The target was a LytR/AlgR family response regulator transcription factor from Chryseobacterium.

Target sequence, possibly a single domain: MNRKVFIQEIVYFESRGNDVKMVLASSESIISKSTITDVEALLSGKNFVRIHRSFIINAQFVTAFNSNEVLLGIHHIPVGRSYKNEFNAFVTRISKGSVN

Starting nanobody, numbered sequentially along its chain: QVQLQESGGGLEQPGGSLRLSCATSGVPVSYLIMGWYRQAPGKQRELVATFSRSGRIDYADFVEGRFTISRDNAKNTVYLQMNGLRPEDTAVYYCHAEYIDLGPDEYYIYWGQGTQVTVSS

This is the structural model for those sequences.
Amino acid sequence: MNRKVFIQEIVYFESRGNDVKMVLASSESIISKSTITDVEALLSGKNFVRIHRSFIINAQFVTAFNSNEVLLGIHHIPVGRSYKNEFNAFVTRISKGSVN
Amino acid sequence: QVQLQESGGGLEQPGGSLRLSCATSGVPVSYLIMGWYRQAPGKQRELVATFSRSGRIDYADFVEGRFTISRDNAKNTVYLQMNGLRPEDTAVYYCHAEYIDLGPDEYYIYWGQGTQVTVSS
């Protein structure tokens, strides 16, 4: 069905084969038929970062992190090995305690 | 508001051709991720072809070079040229689009109403 969502309500995207699951702050999930790479391009310049081959996160929702994962409230999102540079850049932007 | 209108479906013989059109309005088609999907009776909706904003095109394996997706920015329309039609291509074909409206920062997912393609056996 047709949907519209404020991007500030999107917590993260998860790749599921040829589909991408869009997880909202309301706990609703919406299926996008785009690839995660196309979604990443669509979100270019917004406060989203791809930290794993299967995950794009909204930086606005980060509550905690370490070298291996990011917490978005109750959601645990792994950091991919190939995405360490993107993750480190993200950590640098928020490292002054704004996450916690 | 984005609106999608499919046309060009119909009845064909095996080996025949059809050209599907998805006319879009409300946003330049070059701002959209566009795609064609199909659904046969009793089956799940499946990908046929996609056209990214950057111009990257992907096809499902079953297309086997028989279909071509294209975009005409001047007409704000995406096409699916279907050649070498087979009975198993019989389905409702749907146009699909996704984009972000930069004004309100809203993510949109749109589907057309579908156009029937029937290939006689």

Every structure and binding effect described here was a computational prediction, not a measurement.

## Trial 1: Asp105 to Tyr

With Asp105 mutated to Tyr, the binder was predicted to bind far worse than the starting design. Asp105, in the binder's CDR3 loop, had made a backbone hydrogen bond with target Ile7, packed against it, and formed a salt bridge with target Lys46. The variant could not be placed reliably on the target, perhaps because a bulky, rigid ring did not fit there.

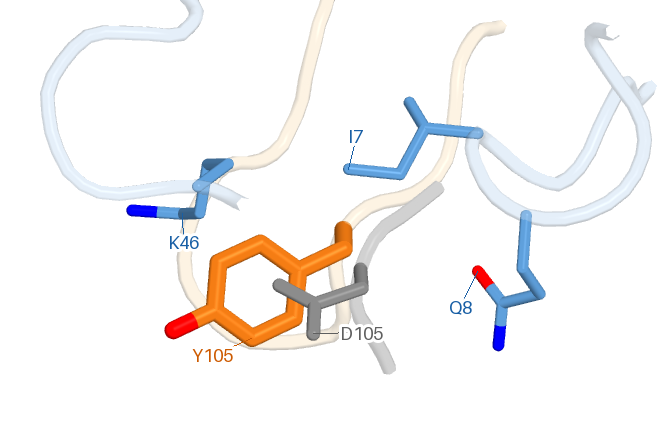
Asp105 to Tyr, with the old side chain in gray, the new one in orange, and target Ile7, Gln8 and Lys46 in blue. Throughout, dashed lines are the polar contacts of just the one model drawn; only those that persist from model to model count as bonds in the text.

## Trial 2: Tyr107 to Leu

Next came Tyr107 to Leu, which hurt predicted binding badly. This CDR3 tyrosine had paired its backbone with target Val5 and rested against target Phe13, Met22 and Leu42. No dependable complex emerged with leucine. Although also hydrophobic, it probably could not cover that patch as the broad ring had.

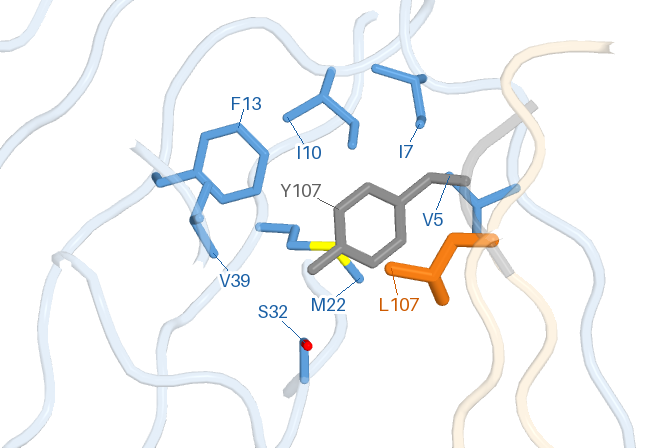
Tyr107 to Leu, with target residues including Val5, Phe13 and Met22.

## Trial 3: Asp105 to Gly

The thing to know about Asp105 to Gly was that it weakened the modelled interaction. Glycine kept the backbone hydrogen bond with target Ile7 but lost both the packing on that residue and the salt bridge to target Lys46. This suggested that the side chain contributed something beyond the backbone pairing.

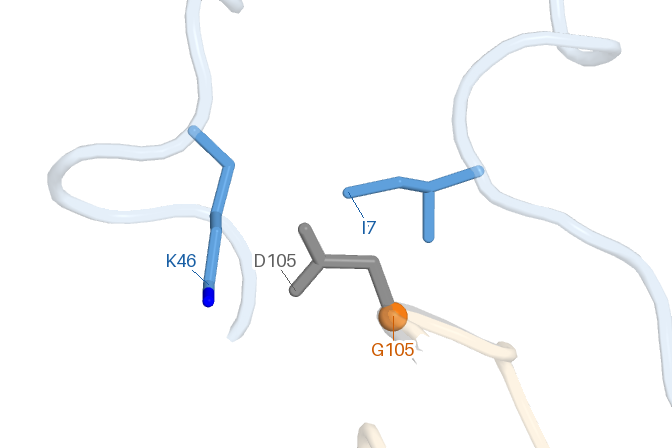
Asp105 to Gly beside target Ile7 and Lys46.

## Trial 4: His96 to Met

With His96 changed to Met in CDR3, the binder was expected to bind worse. Histidine had leaned on target Lys33, whereas methionine found no lasting partner, and binder Glu106 also lost its packing on target Val5. A flexible chain may have been a poor substitute for the flat, polar ring.

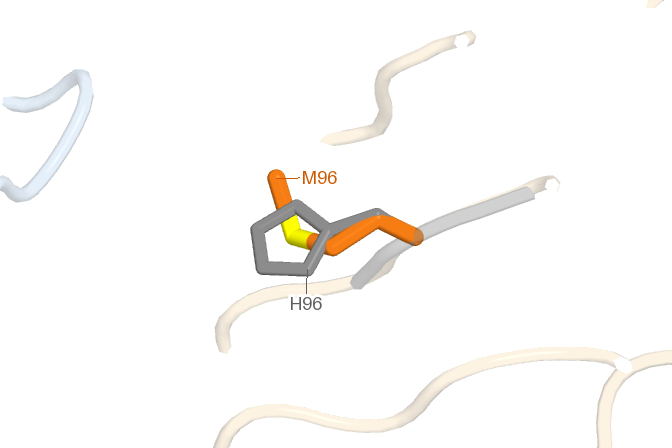
His96 to Met, with the old binder laid onto the new pose and no target residue near enough to draw.

## Trial 5: Ile109 to Glu

The next mutation, Ile109 to Glu in CDR3, left predicted binding about the same. The backbone hydrogen bond with target Arg3 survived, while packing on target Ser32 gave way to a salt bridge with that arginine. Elsewhere, target Lys33 gained contacts with binder Ile33 and Thr50 but lost those with binder Tyr37. Gains and losses may have cancelled, and the mutation was not kept.

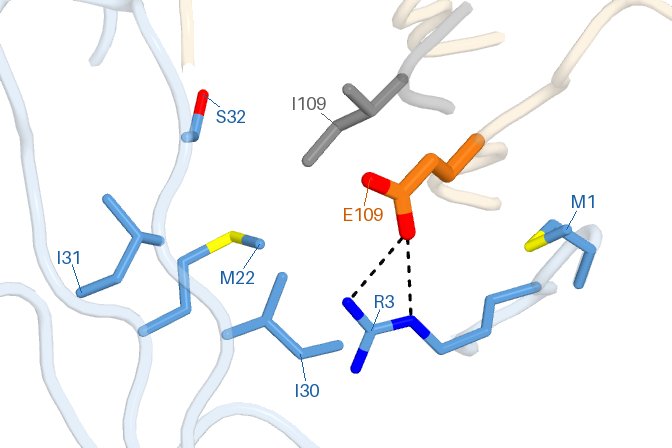
Ile109 to Glu, with target residues including Arg3, Ile30 and Ser32.

## Trial 6: Tyr99 to Pro

Tyr99 to Pro greatly weakened the computed interaction. This CDR3 tyrosine had only grazed target Leu42, so lost contact hardly explained why the variant had no convincing bound arrangement. Proline restricts the backbone and lacks an amide hydrogen, so it may have distorted the loop.

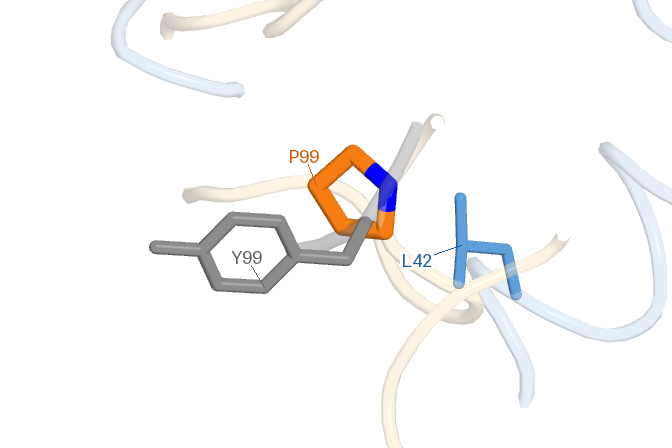
Tyr99 to Pro near target Leu42, with the variant laid onto the earlier design's pose.

## Trial 7: Tyr110 to Phe

With Tyr110 mutated to Phe, the binder was predicted to bind about as well as before. Both rings lay against target Asn2, suggesting that the hydroxyl at this CDR3 position added little. The starting design remained the current lead.

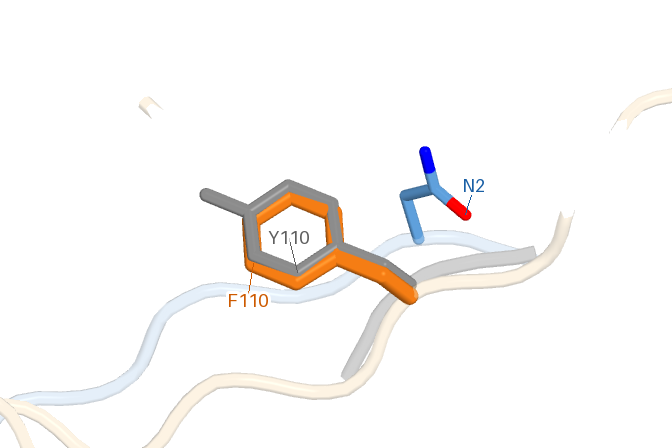
Tyr110 to Phe beside target Asn2.

## Trial 8: Asp105 to Met

Then came Asp105 to Met, which helped predicted binding. Methionine kept the backbone hydrogen bond and packing with target Ile7, and packed on target Lys46 in place of the salt bridge. Its flexible, nonpolar chain plausibly suited both isoleucine and the hydrocarbon stem of lysine, where glycine offered nothing and tyrosine may have been too rigid.

The binder also shifted. Its Ile33, Thr50 and Glu98 gained packing on target Lys33 while its Tyr37 let go, so the benefit may not have been purely local. This variant became the current lead.

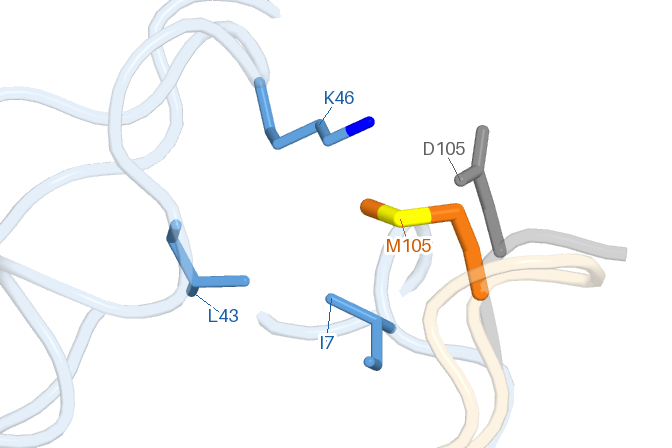
Asp105 to Met with target Ile7, Leu43 and Lys46.

## Trial 9: Tyr108 to Gly

The point about Tyr108 to Gly was that it strengthened the modelled interaction. The CDR3 tyrosine had packed on target Lys4, while glycine only brushed target Arg3 and Lys4. However, binder Glu106 gained a salt bridge with that lysine, and binder Tyr107 gained contact with target Ser32. Removing the ring may have let these neighbors settle more favorably. Gly108 joined Met105 in the current lead.

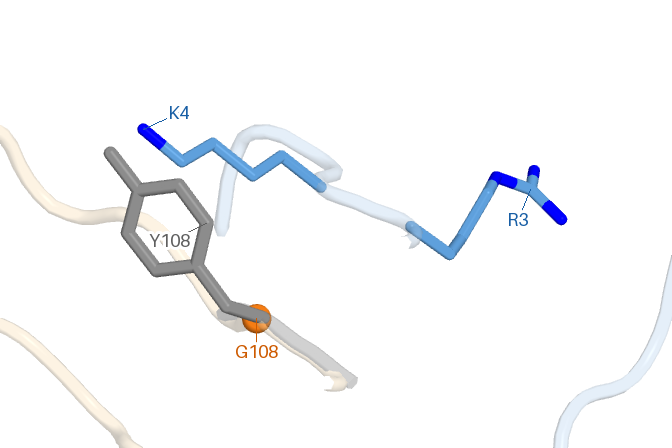
Tyr108 to Gly beside target Arg3 and Lys4.

## Trial 10: Ile109 to Asn

With Ile109 changed to Asn, the binder was expected to bind far worse. In the current lead, isoleucine's only clear contact was its backbone hydrogen bond with target Arg3, and the variant yielded no trustworthy complex. The contacts did not explain the loss. Nor did polarity alone, since glutamate had been tolerated here in the starting design.

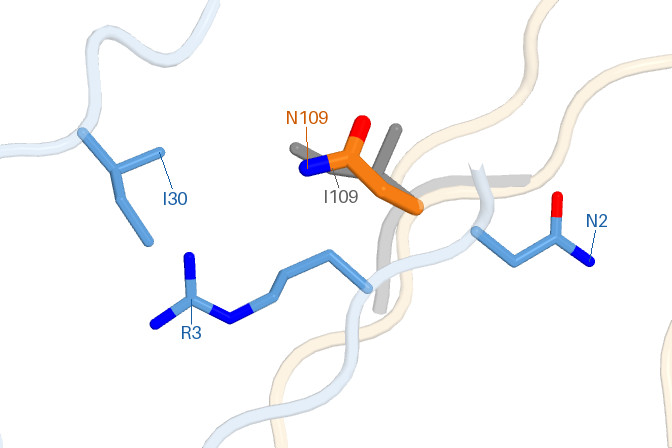
Ile109 to Asn, laid onto the earlier design's pose, with target Asn2, Arg3 and Ile30.

## Trial 11: Glu98 to Trp

Next was Glu98 to Trp, which hurt predicted binding severely. This CDR3 glutamate had packed on target Ser32 and hydrogen-bonded to it and to the backbone of target Lys33. With tryptophan, the binder's placement became uncertain. The large ring lacks glutamate's acceptor oxygens and probably also crowded this polar spot.

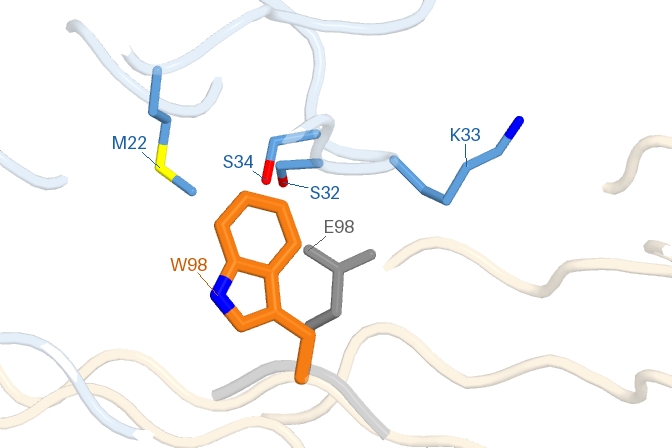
Glu98 to Trp, laid onto the earlier design's pose, with target Met22, Ser32, Lys33 and Ser34.

## Trial 12: Gly108 to Leu

Gly108 to Leu weakened the computed interaction. Leucine packed on target Lys4, which glycine had scarcely reached, but binder Arg53 lost a hydrogen bond to target Ser34 and binder Ile100 lost contact with target Leu42. As with tyrosine, bulk here seemed to buy a local contact at a cost elsewhere. Glycine stayed.

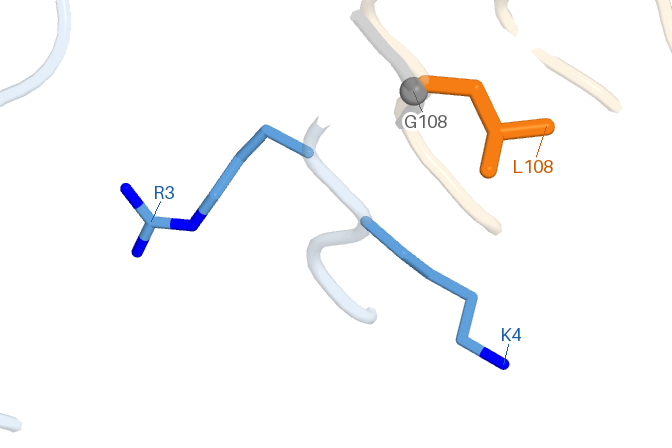
Gly108 to Leu beside target Arg3 and Lys4.

## Trial 13: Tyr107 to Lys

With Tyr107 mutated to Lys, the binder was predicted to bind far worse. In the current lead, tyrosine paired its backbone with target Val5 and lay against target Val5, Met22 and Ser32. The lysine variant had no reliable binding mode. Like leucine, it lacked the ring, and it probably also brought a charge into largely nonpolar surroundings.

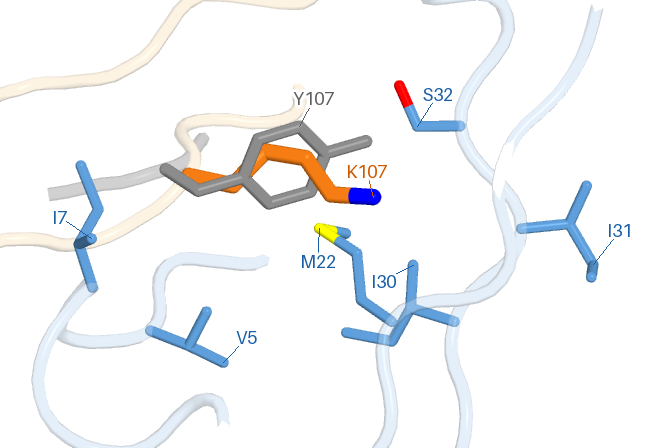
Tyr107 to Lys, laid onto the earlier design's pose, with target residues including Val5, Met22 and Ser32.

## Trial 14: Met105 to Gly

Then came Met105 to Gly, which hurt predicted binding. The backbone hydrogen bond with target Ile7 persisted, but methionine's packing on target Ile7, Gln8 and Lys46 disappeared. Glycine had now lost to both aspartate and methionine, supporting the inference that side-chain contact mattered here.

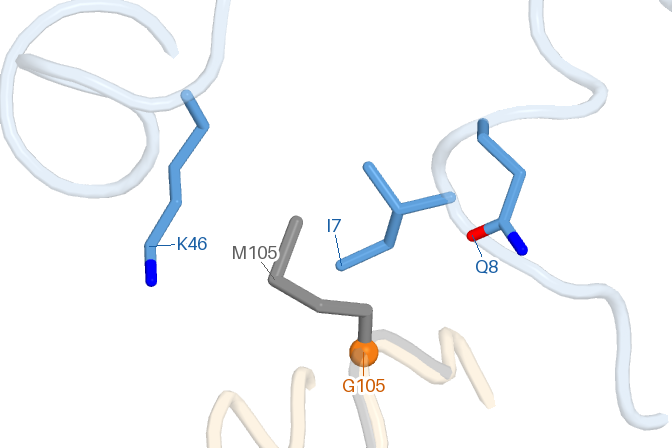
Met105 to Gly with target Ile7, Gln8 and Lys46.

## Trial 15: Ile33 to Asp

The thing to know about Ile33 to Asp was that it sharply weakened the modelled interaction. This CDR1 isoleucine had rested on target Lys33 and Ser34. Aspartate hydrogen-bonded to the serine but sat close to target Asp38, while binder Arg53 and Arg56 lost contacts with target Ser34 and Asn18, respectively. Repulsion between the negative charges, together with the lost contacts, likely outweighed the new bond.

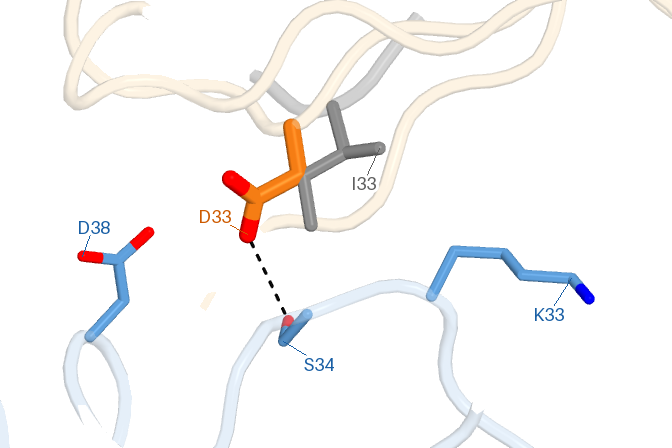
Ile33 to Asp with target Lys33, Ser34 and Asp38.

## Trial 16: Ile100 to Phe

With Ile100 changed to Phe in CDR3, the binder was expected to bind better. Isoleucine had packed on target Leu42, and phenylalanine reached target Met22 as well. Binder Tyr107 exchanged contact with target Ser32 for target Ile30, and binder Arg53 lost its hydrogen bond to target Ser34. The larger ring plausibly covered the hydrophobic patch more fully, and it was kept.

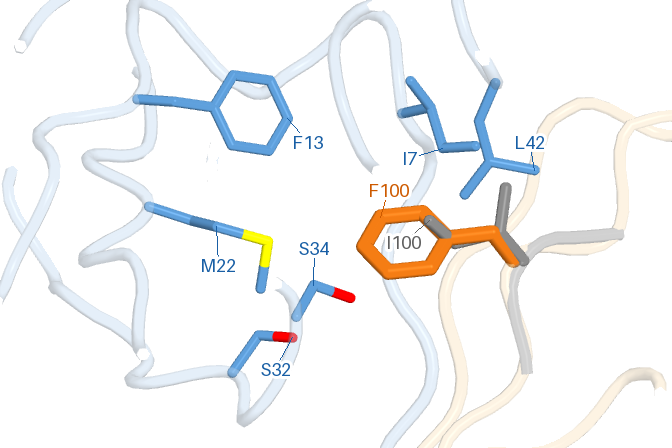
Ile100 to Phe, with target residues including Phe13, Met22 and Leu42.

## The final design

The best design combined Asp105 to Met, Tyr108 to Gly and Ile100 to Phe. It was predicted to bind far better than the starting nanobody, with a confidently modelled interface.

Final sequence: QVQLQESGGGLEQPGGSLRLSCATSGVPVSYLIMGWYRQAPGKQRELVATFSRSGRIDYADFVEGRFTISRDNAKNTVYLQMNGLRPEDTAVYYCHAEYFDLGPMEYGIYWGQGTQVTVSS

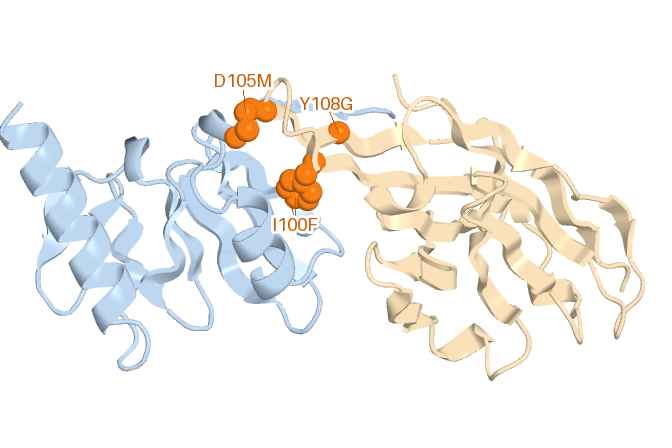
The whole final complex, with the target in pale blue, the binder in pale orange, and side chains that differ from the start as orange spheres.

## What this target wanted from a binder

The predictions favored a CDR3 that paired its backbone with the target's N-terminal stretch, with binder positions 105, 107 and 109 meeting target Ile7, Val5 and Arg3. They favored aromatic rings at binder positions 100 and 107, against the hydrophobic surface around target Met22. Flexible, nonpolar methionine did best at binder position 105, and glycine at 108, where it accompanied a salt bridge from binder Glu106 to target Lys4. Along target Ser32 to Ser34, the models preferred to keep the binder's hydrogen-bonding Glu98, nonpolar Ile33 and His96.

On the binder, the predictions argued against a negative charge at 33, methionine at 96, tryptophan at 98, proline at 99, tyrosine or glycine at 105, loss of the ring at 107, bulk at 108 and asparagine at 109.